A nanobody against a Rhodopirellula transmembrane protein

This site on a Rhodopirellula transmembrane protein posed a problem of mixed chemistry. Built largely from loops, it placed acidic and basic side chains among hydrophobic ones, so a binder had to cover nonpolar surface without stranding charges away from water or a partner. All structures and binding changes described here were computational predictions, not experimental observations.

The target, possibly one domain of the full protein: MDSFSKTPRFVLKADGLPIGPDTVPSNRETETQVVFGFSSKEHYDAFQKVCSDPVTPYPLVKGYLQNQVEESGGRLQLVMLDADSPTQEVCPAATFQATLTSIEGSSDTVPVSHQLNFDGESLRYDVRRVEPRASAPASG

The starting nanobody: QVQLQESGGGLVQAGGSLRLSCAVSGISVRVATIYWYRQAPGKQRELVAIINIPSGKNYADSAKGRFTISRDNTKNTVYLQMDNLKPEDTAVYYCNARRGNTEYWGQGTQVTVSS

A model of the two together, with the target as the first chain:
């Protein structure tokens, strides 16, 4: 899994809110907030093609991320990056804070901090932290 | 105030069909994930079907090919069409709506399949 992905620039909205998948809570203490995020029109168009309902592309704006981070209450908050479908089997994710930092710094990339795996038994996403800057396996 | 009301349960002979409804108020079925669960006496509640907004329908192995989940956004209602019913499908069926941290349950509707 790559350590960086393209900075998301868009979300998809239904009823005025960014849509995202449900997750299986890690350690059962807080639920993870996830929204689908897209770096380009090509990516959100591909995703929309497999949606059963209308959704509207909308810019992923700095103000939204700032407000969400301020209201987090310790909740893990992730952007699921450039998914091909709402049931993408494996997808990288970045935190809202990392995404906000990337947008504020006008960066084209965002550090990947998590991996989302679709769980066919619960029909939700399992959230796993990815070790930052993983290198070749250390000997011994 | 969010409320879920199941209906459509009843007694049916094996091989028959039923359509369950989950009427939702206070939250749009377009922005929530809707689940159907069932619970037979003395057993744990088990997932039957999910409709994941914006996109997808998924089914437990026991329901695949026989059950169909669907949604009517104008009536704010989710359905479970159950065909080729078997005595093993006898249970109380619940709908559940989830949006973010918040989860809502209906009171359930009884389905009884006689042999």
């Amino acid at each position: 899994m790559d350590s960086f992905s393209k900075t998301p620039r868009f979300v998809l909205k239904a009823d005025g809110l960014p849509i995202g998948p449900d997750t299986v809570p890690s350690n059962r203490e807080t639920e993870t907030q996830v929204v689908f995020g897209f770096s380009s029109k090509e990516h959100y168009d591909a995703f929309q093609k497999v949606c059963s309902d209308p959704v509207t592309p909308y810019p992923l704006v700095k103000g939204y991320l700032q407000n969400q981070v301020e209201e987090s209450g310790g909740r893990l908050q992730l952007v699921m990056l450039d998914a091909d479908s709402p049931t993408q089997e494996v997808c990288p994710a970045a935190t809202f804070q990392a995404t906000l930092t990337s947008i504020e710094g006008s960066s084209d990339t965002v550090p990947v901090s998590h991996q989302l795996n679709f769980d066919g038994e619960s029909l939700r996403y399992d959230v796993r932290r990815v070790e930052p800057r993983a290198s070749a396996p250390a000997s011994g | 105030q969010v409320q879920l009301q199941e209906s459509g349960g009843g007694l049916v002979q094996a091989g028959g069909s039923l359509r369950l409804s989950c009427a939702v108020s206070g939250i749009s079925v377009r922005v929530a994930t809707i689940y159907w669960y069932r619970q037979a006496p003395g057993k744990q509640r088990e997932l039957v079907a999910i409709i994941n907004i914006p996109s997808g329908k998924n089914y437990a192995d026991s329901a695949k090919g026989r059950f169909t989940i669907s949604r009517d956004n104008t009536k704010n209602t989710v359905y479970l069409q159950m065909d080729n019913l078997k005595p093993e499908d006898t249970a109380v069926y619940y709908c559940n709506a989830r949006r973010g941290n918040t989860e809502y349950w209906g009171q359930g509707t009884q389905v009884t399949v006689s042999s």

Numbering is sequential along each chain and follows no antibody scheme. All substitutions were in the binder, whose recognition loops are CDR1, CDR2 and CDR3.

1. The predicted consequence of I50F, P54Q and N58T in CDR2, with R98V in CDR3, was weakened binding. Binder P54 had rested against target I19, F47, C51 and P86, and binder R98 had formed a salt bridge with target E31. A polar glutamine in that hydrophobic patch, or the missing charge, may have been costly. The variant could not be placed reliably, however, and no single substitution could be blamed. The starting design was kept.

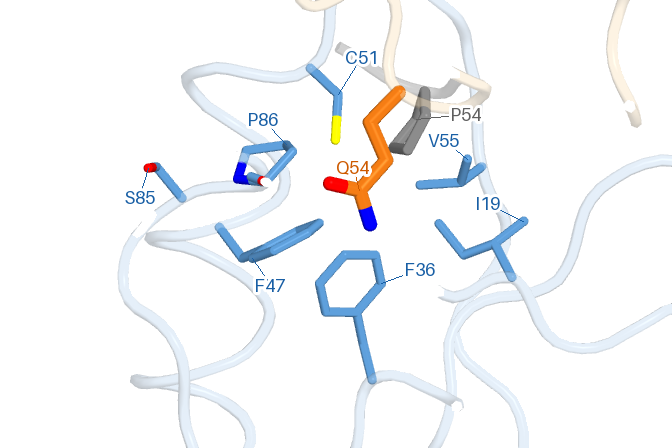
P54Q laid onto the earlier pose near target I19, F36, F47 and P86, with the old side chain gray, the new one orange and target residues blue. Here and below, any dashes link polar atoms that lie close in one sampled model; the text follows the consensus of the predictions, so the two can differ.

2. For I53A in CDR2 and R99L in CDR3, the call was that predicted binding stayed flat. Binder I53 had only grazed target G20, as binder R99 had target L17, so there may have been little to lose. No dependable structure emerged to check this, and neither substitution was retained.

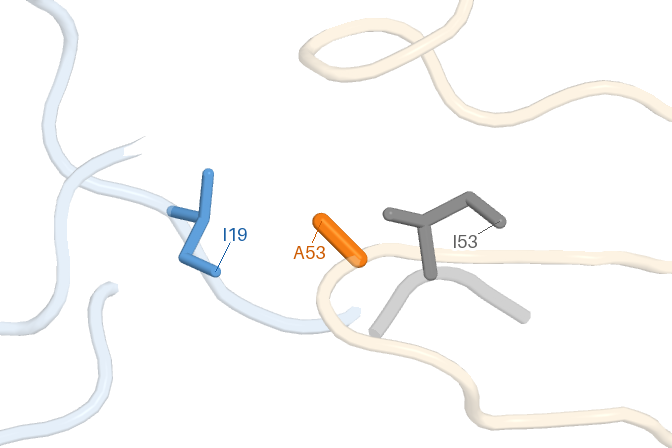
I53A beside target I19.

3. The CDR2 variant with I53V and S55G was compared with the starting design, and its modelled binding was judged about equivalent. The valine met target I19, while the glycine remained barely in reach of target S52. The nanobody shifted: its N58 gained hydrogen bonds to the backbone of target G120 and E121, but its S28 and R30 lost polar links to target D15. These changes may have cancelled, and the starting design stood.

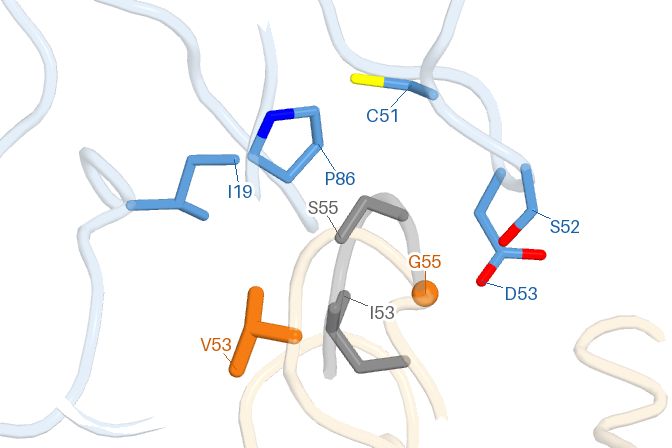
I53V and S55G near target I19, C51, S52 and D53.

4. G100L and N101G in CDR3 resulted in stronger predicted binding. Binder G100 had scarcely reached target E31, whereas the leucine lay against target Q33 and hydrogen-bonded through its backbone to target R75. Binder R98 also switched its salt bridge from target E31 to D22. The leucine plausibly buried more surface, perhaps helped by the flexible glycine next to it. Both substitutions were carried forward.

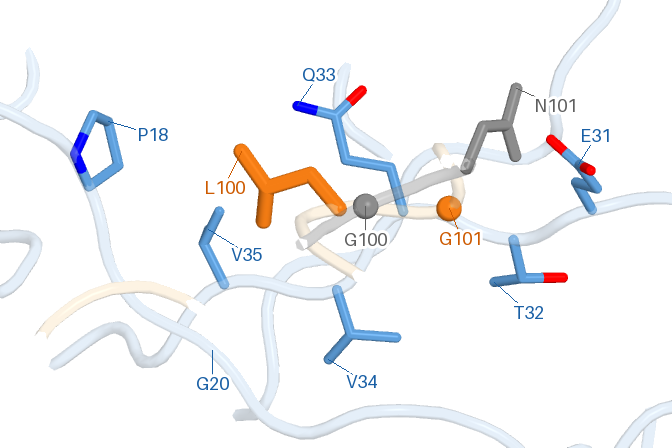
G100L and N101G near target P18, E31, Q33 and V35.

5. The call on N52F in CDR2 and L100Y in CDR3 was little change in expected binding. The phenylalanine exchanged a hydrogen bond to the backbone of target L123 for packing against target T87, F118 and L123. The tyrosine hydrogen-bonded to target Q33, but the link to target R75 disappeared. Each ring appeared to trade one interaction for another, and neither was adopted.

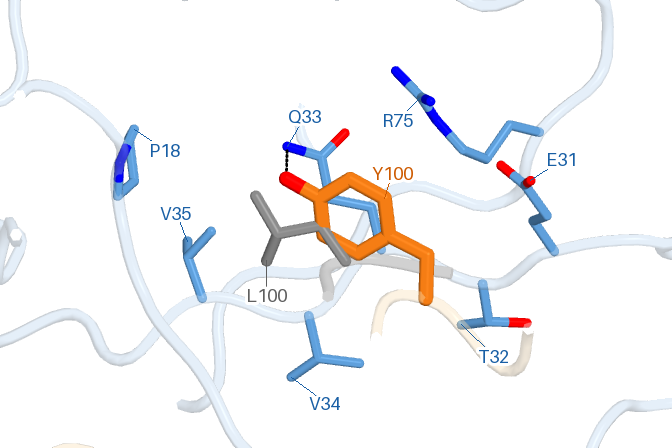
L100Y near target P18, Q33, V35 and R75.

6. Set against the best design so far, the variant with P54S in CDR2 and L100A in CDR3 was predicted to bind worse. Binder P54 had contacted target C51 and P86, and binder L100 had leaned on target Q33. Both replacements offered less nonpolar surface, a plausible cause, although the variant's placement was too uncertain to confirm it. The pair was dropped.

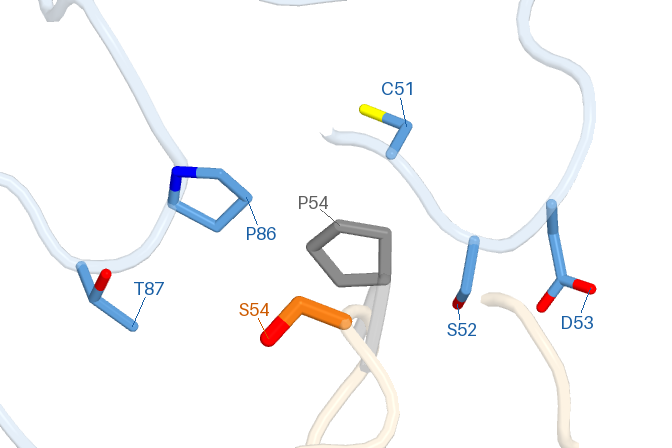
P54S near target C51, S52, D53 and P86.

7. The computed consequence of T33N in CDR1 and N52T in CDR2 was greatly strengthened binding. The asparagine kept the threonine's contact with target D22 and added a hydrogen bond, as suits an amide facing a carboxylate. Binder T52 packed against target L123 in place of a hydrogen bond to its backbone. Nearby, binder P54 reached target F36, and CDR2 gained hydrogen bonds to the backbone of target V50 and D53, suggesting a better-seated loop. Both substitutions were kept, their separate shares unknown.

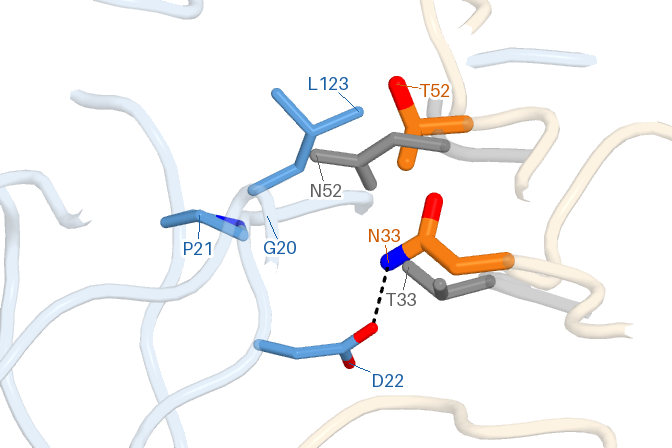
T33N and N52T with target G20, P21, D22 and L123.

8. For N33T in CDR1, with I50M, S55T and N58Y in CDR2, the call was that predicted binding fell sharply. Binder T33 still hydrogen-bonded to target D22 but no longer packed against it. Binder positions 55 and 58 lost hydrogen bonds to the backbone of target V50 and G120 respectively, although binder T55 found target D53. The methionine preserved contact with target L123. Several losses may have added up, and the variant was discarded.

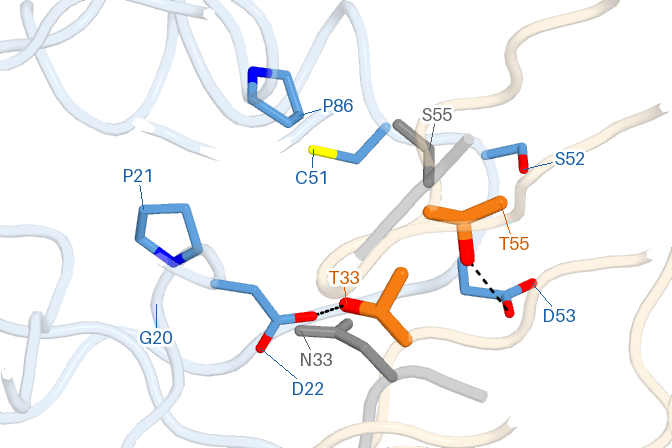
S55T and N33T near target D22, C51, S52 and D53.

9. The variant with N33R in CDR1 and R99S in CDR3 was judged far worse in modelled binding than the best design so far. Binder N33 had hydrogen-bonded to target D22, while binder R99 had engaged target L17 and the backbone of target P18. Arginine complements aspartate in charge but may have been too bulky here, and serine may have surrendered packing. With no trustworthy pose, both explanations remained guesses. Neither change was kept.

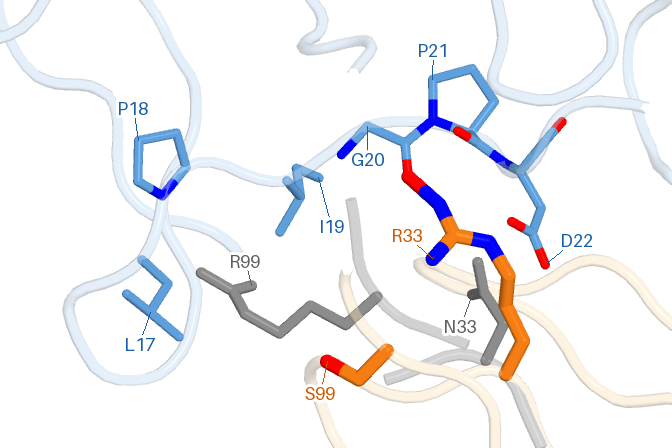
N33R and R99S along the target stretch from L17 to D22.

10. G56V in CDR2 and R99Y in CDR3 led to strengthened binding in the prediction. The glycine had made no lasting contact, whereas the valine reached target P86, T87 and L123. The tyrosine retained a hydrogen bond to the backbone of target P18. New nonpolar contact may have outweighed the loosening of binder P54 from target I19 and F36, though neither substitution was tested alone. Both entered the best design so far.

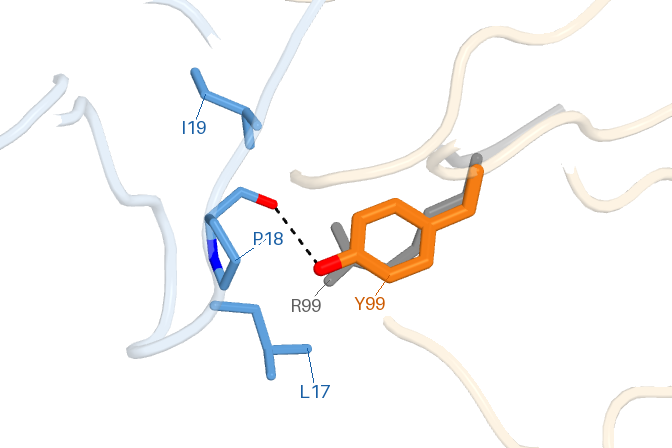
R99Y beside target L17, P18 and I19.

11. The call for S55L in CDR2 and T102D in CDR3 was that expected binding went up. Binder T102 had only brushed target R75, and the aspartate formed a salt bridge with it. Binder L55 used its backbone to maintain a hydrogen bond to target D53, while binder P54 regained target I19 and F36. Charge pairing and restored packing could each have contributed, and both substitutions stayed.

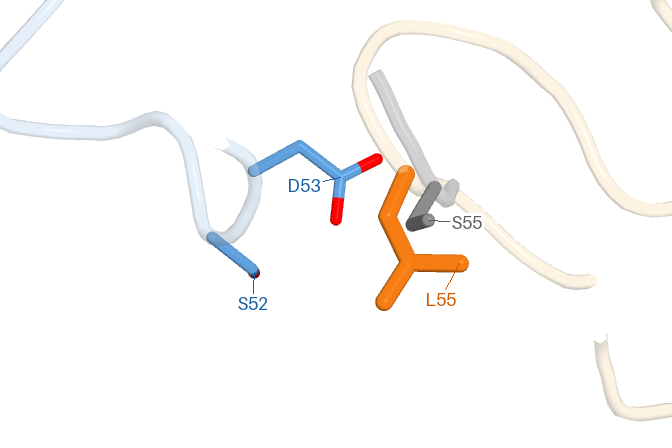
S55L beside target S52 and D53.

12. Compared with the best design so far, the variant carrying V31T and A32L in CDR1 and I53V and P54L in CDR2 was predicted to bind better. Binder L54 sat against target F36, F47 and P86, a fitting environment for leucine. Binder T31 and V53 kept their predecessors' partners, and binder L32 had no stable one. Elsewhere, binder I27 gained contact with target L17, and binder N33 hydrogen-bonded to the backbone of target G20, so some benefit may have been indirect. All four were carried forward.

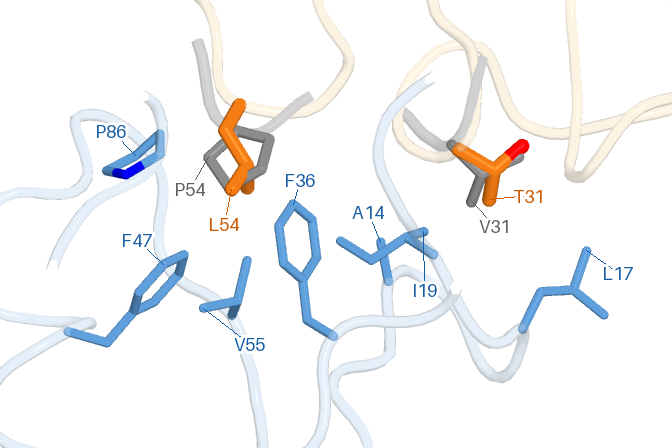
P54L and V31T near target A14, L17, I19, F36, F47 and P86.

13. The predicted consequence of I27F and R30E in CDR1, L55Y in CDR2 and L100Y in CDR3 was much weaker binding. Binder R30 had formed salt bridges with target D15 and D53. Glutamate lost these and brought a like charge to that acidic region, and the bridge from binder framework R71 to target D53 also vanished. Binder Y100 lacked the leucine's contacts with target P18, I19 and V35. Charge reversal was the likeliest cause, since L100Y had been tolerated alongside N52F in trial 5, but it was not isolated. The set was rejected.

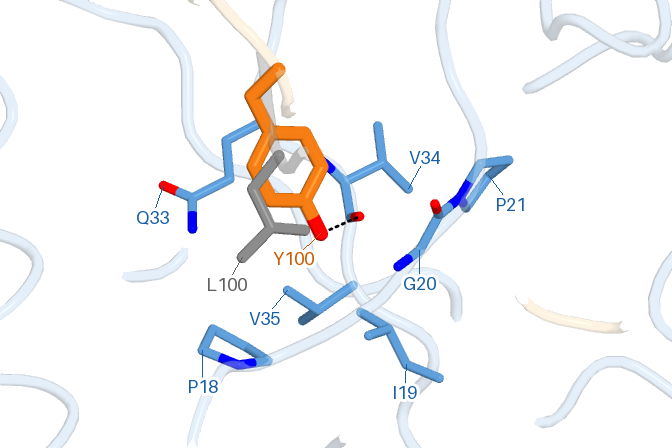
L100Y near target P18, I19, Q33 and V35.

14. For V56I in CDR2 and R98L in CDR3, the call was a steep drop in computed binding. The isoleucine kept the valine's contacts and added target P86. The leucine relieved a close approach of like charges with target R124, but lost packing there and the salt bridge to target E31. The arginine's interactions seemed to be worth more than that repulsion cost, although crowding by the isoleucine could not be excluded. Neither substitution was retained.

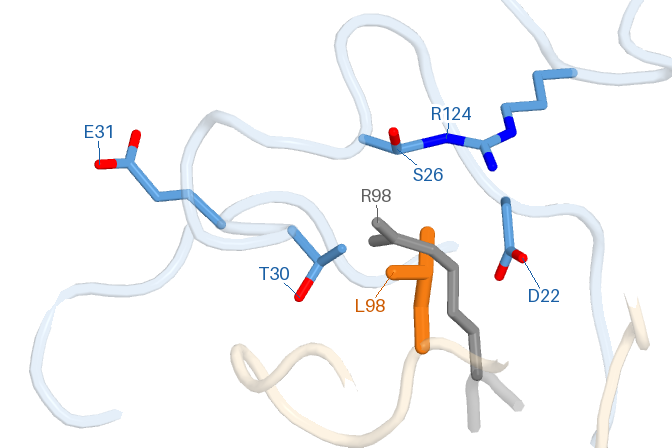
R98L near target D22, E31 and R124.

15. The variant with T31V in CDR1 and K57I in CDR2 was judged roughly equal in predicted binding to the best design so far. Valine covered target A14, L17 and I19 as the similarly shaped threonine had, suggesting that the hydroxyl mattered little. Binder position 57 only skimmed target L123 with either side chain. The changes were not adopted.

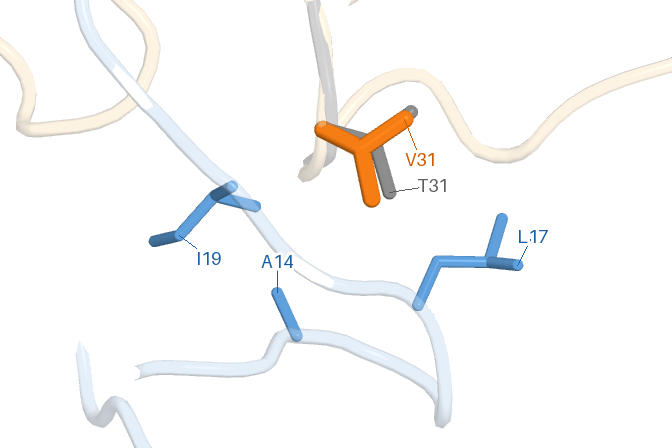
T31V beside target A14, L17 and I19.

16. I27E and T31P in CDR1 left modelled binding essentially preserved. The glutamate made only marginal contact with target L17, and the proline kept that residue but lost target A14 and I19. Binder Y35 gained contact with target D22, yet the contacts did not clearly explain why the losses were tolerated. Neither substitution was kept.

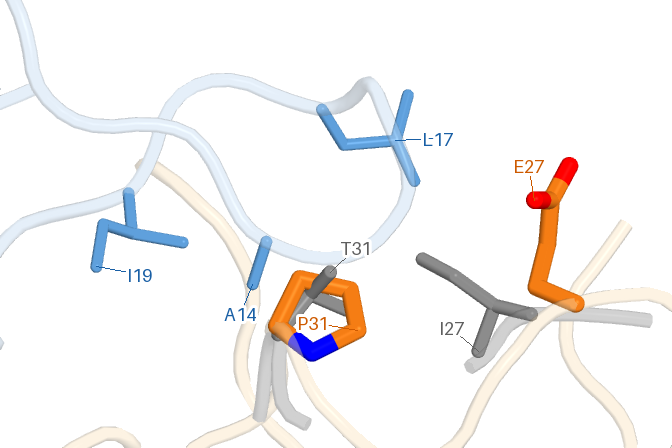
T31P and I27E beside target A14, L17 and I19.

The best design overall came from trial 12. It had a confidently modelled interface and was predicted to bind far better than the start, carrying V31T, A32L, T33N, N52T, I53V, P54L, S55L, G56V, R99Y, G100L, N101G and T102D.

Its sequence: QVQLQESGGGLVQAGGSLRLSCAVSGISVRTLNIYWYRQAPGKQRELVAIITVLLVKNYADSAKGRFTISRDNTKNTVYLQMDNLKPEDTAVYYCNARYLGDEYWGQGTQVTVSS

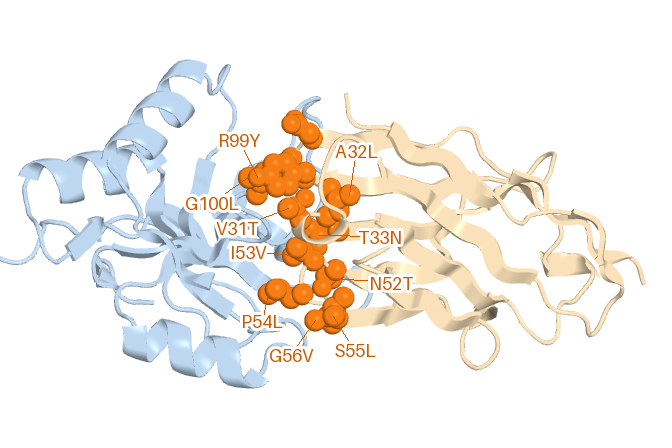
The whole final complex, with the target pale blue, the binder pale orange and side chains that differ from the start as orange spheres.

The predictions favored hydrophobic packing bordered by matched polar groups, although every preference was inferred from grouped substitutions. In CDR2, they favored binder L54 against target F36, F47 and P86, and the compact binder T52 and V56 against target L123. In CDR3, they favored binder L100 over target P18, I19, Q33 and V35. Target D22 was best served by neutral hydrogen-bond donors, binder N33 and Y35. The favored charge pairs were binder R30 with target D15 and D53, binder R71 with target D53, binder R98 with target E31, and binder D102 with target R75.

On the binder, the predictions disfavored variants with an acid at position 30, arginine at 33, a polar side chain at 54, an aliphatic residue at 98 or alanine at 100. Binder positions 27, 31, 53 and 57 appeared to leave the most room for change.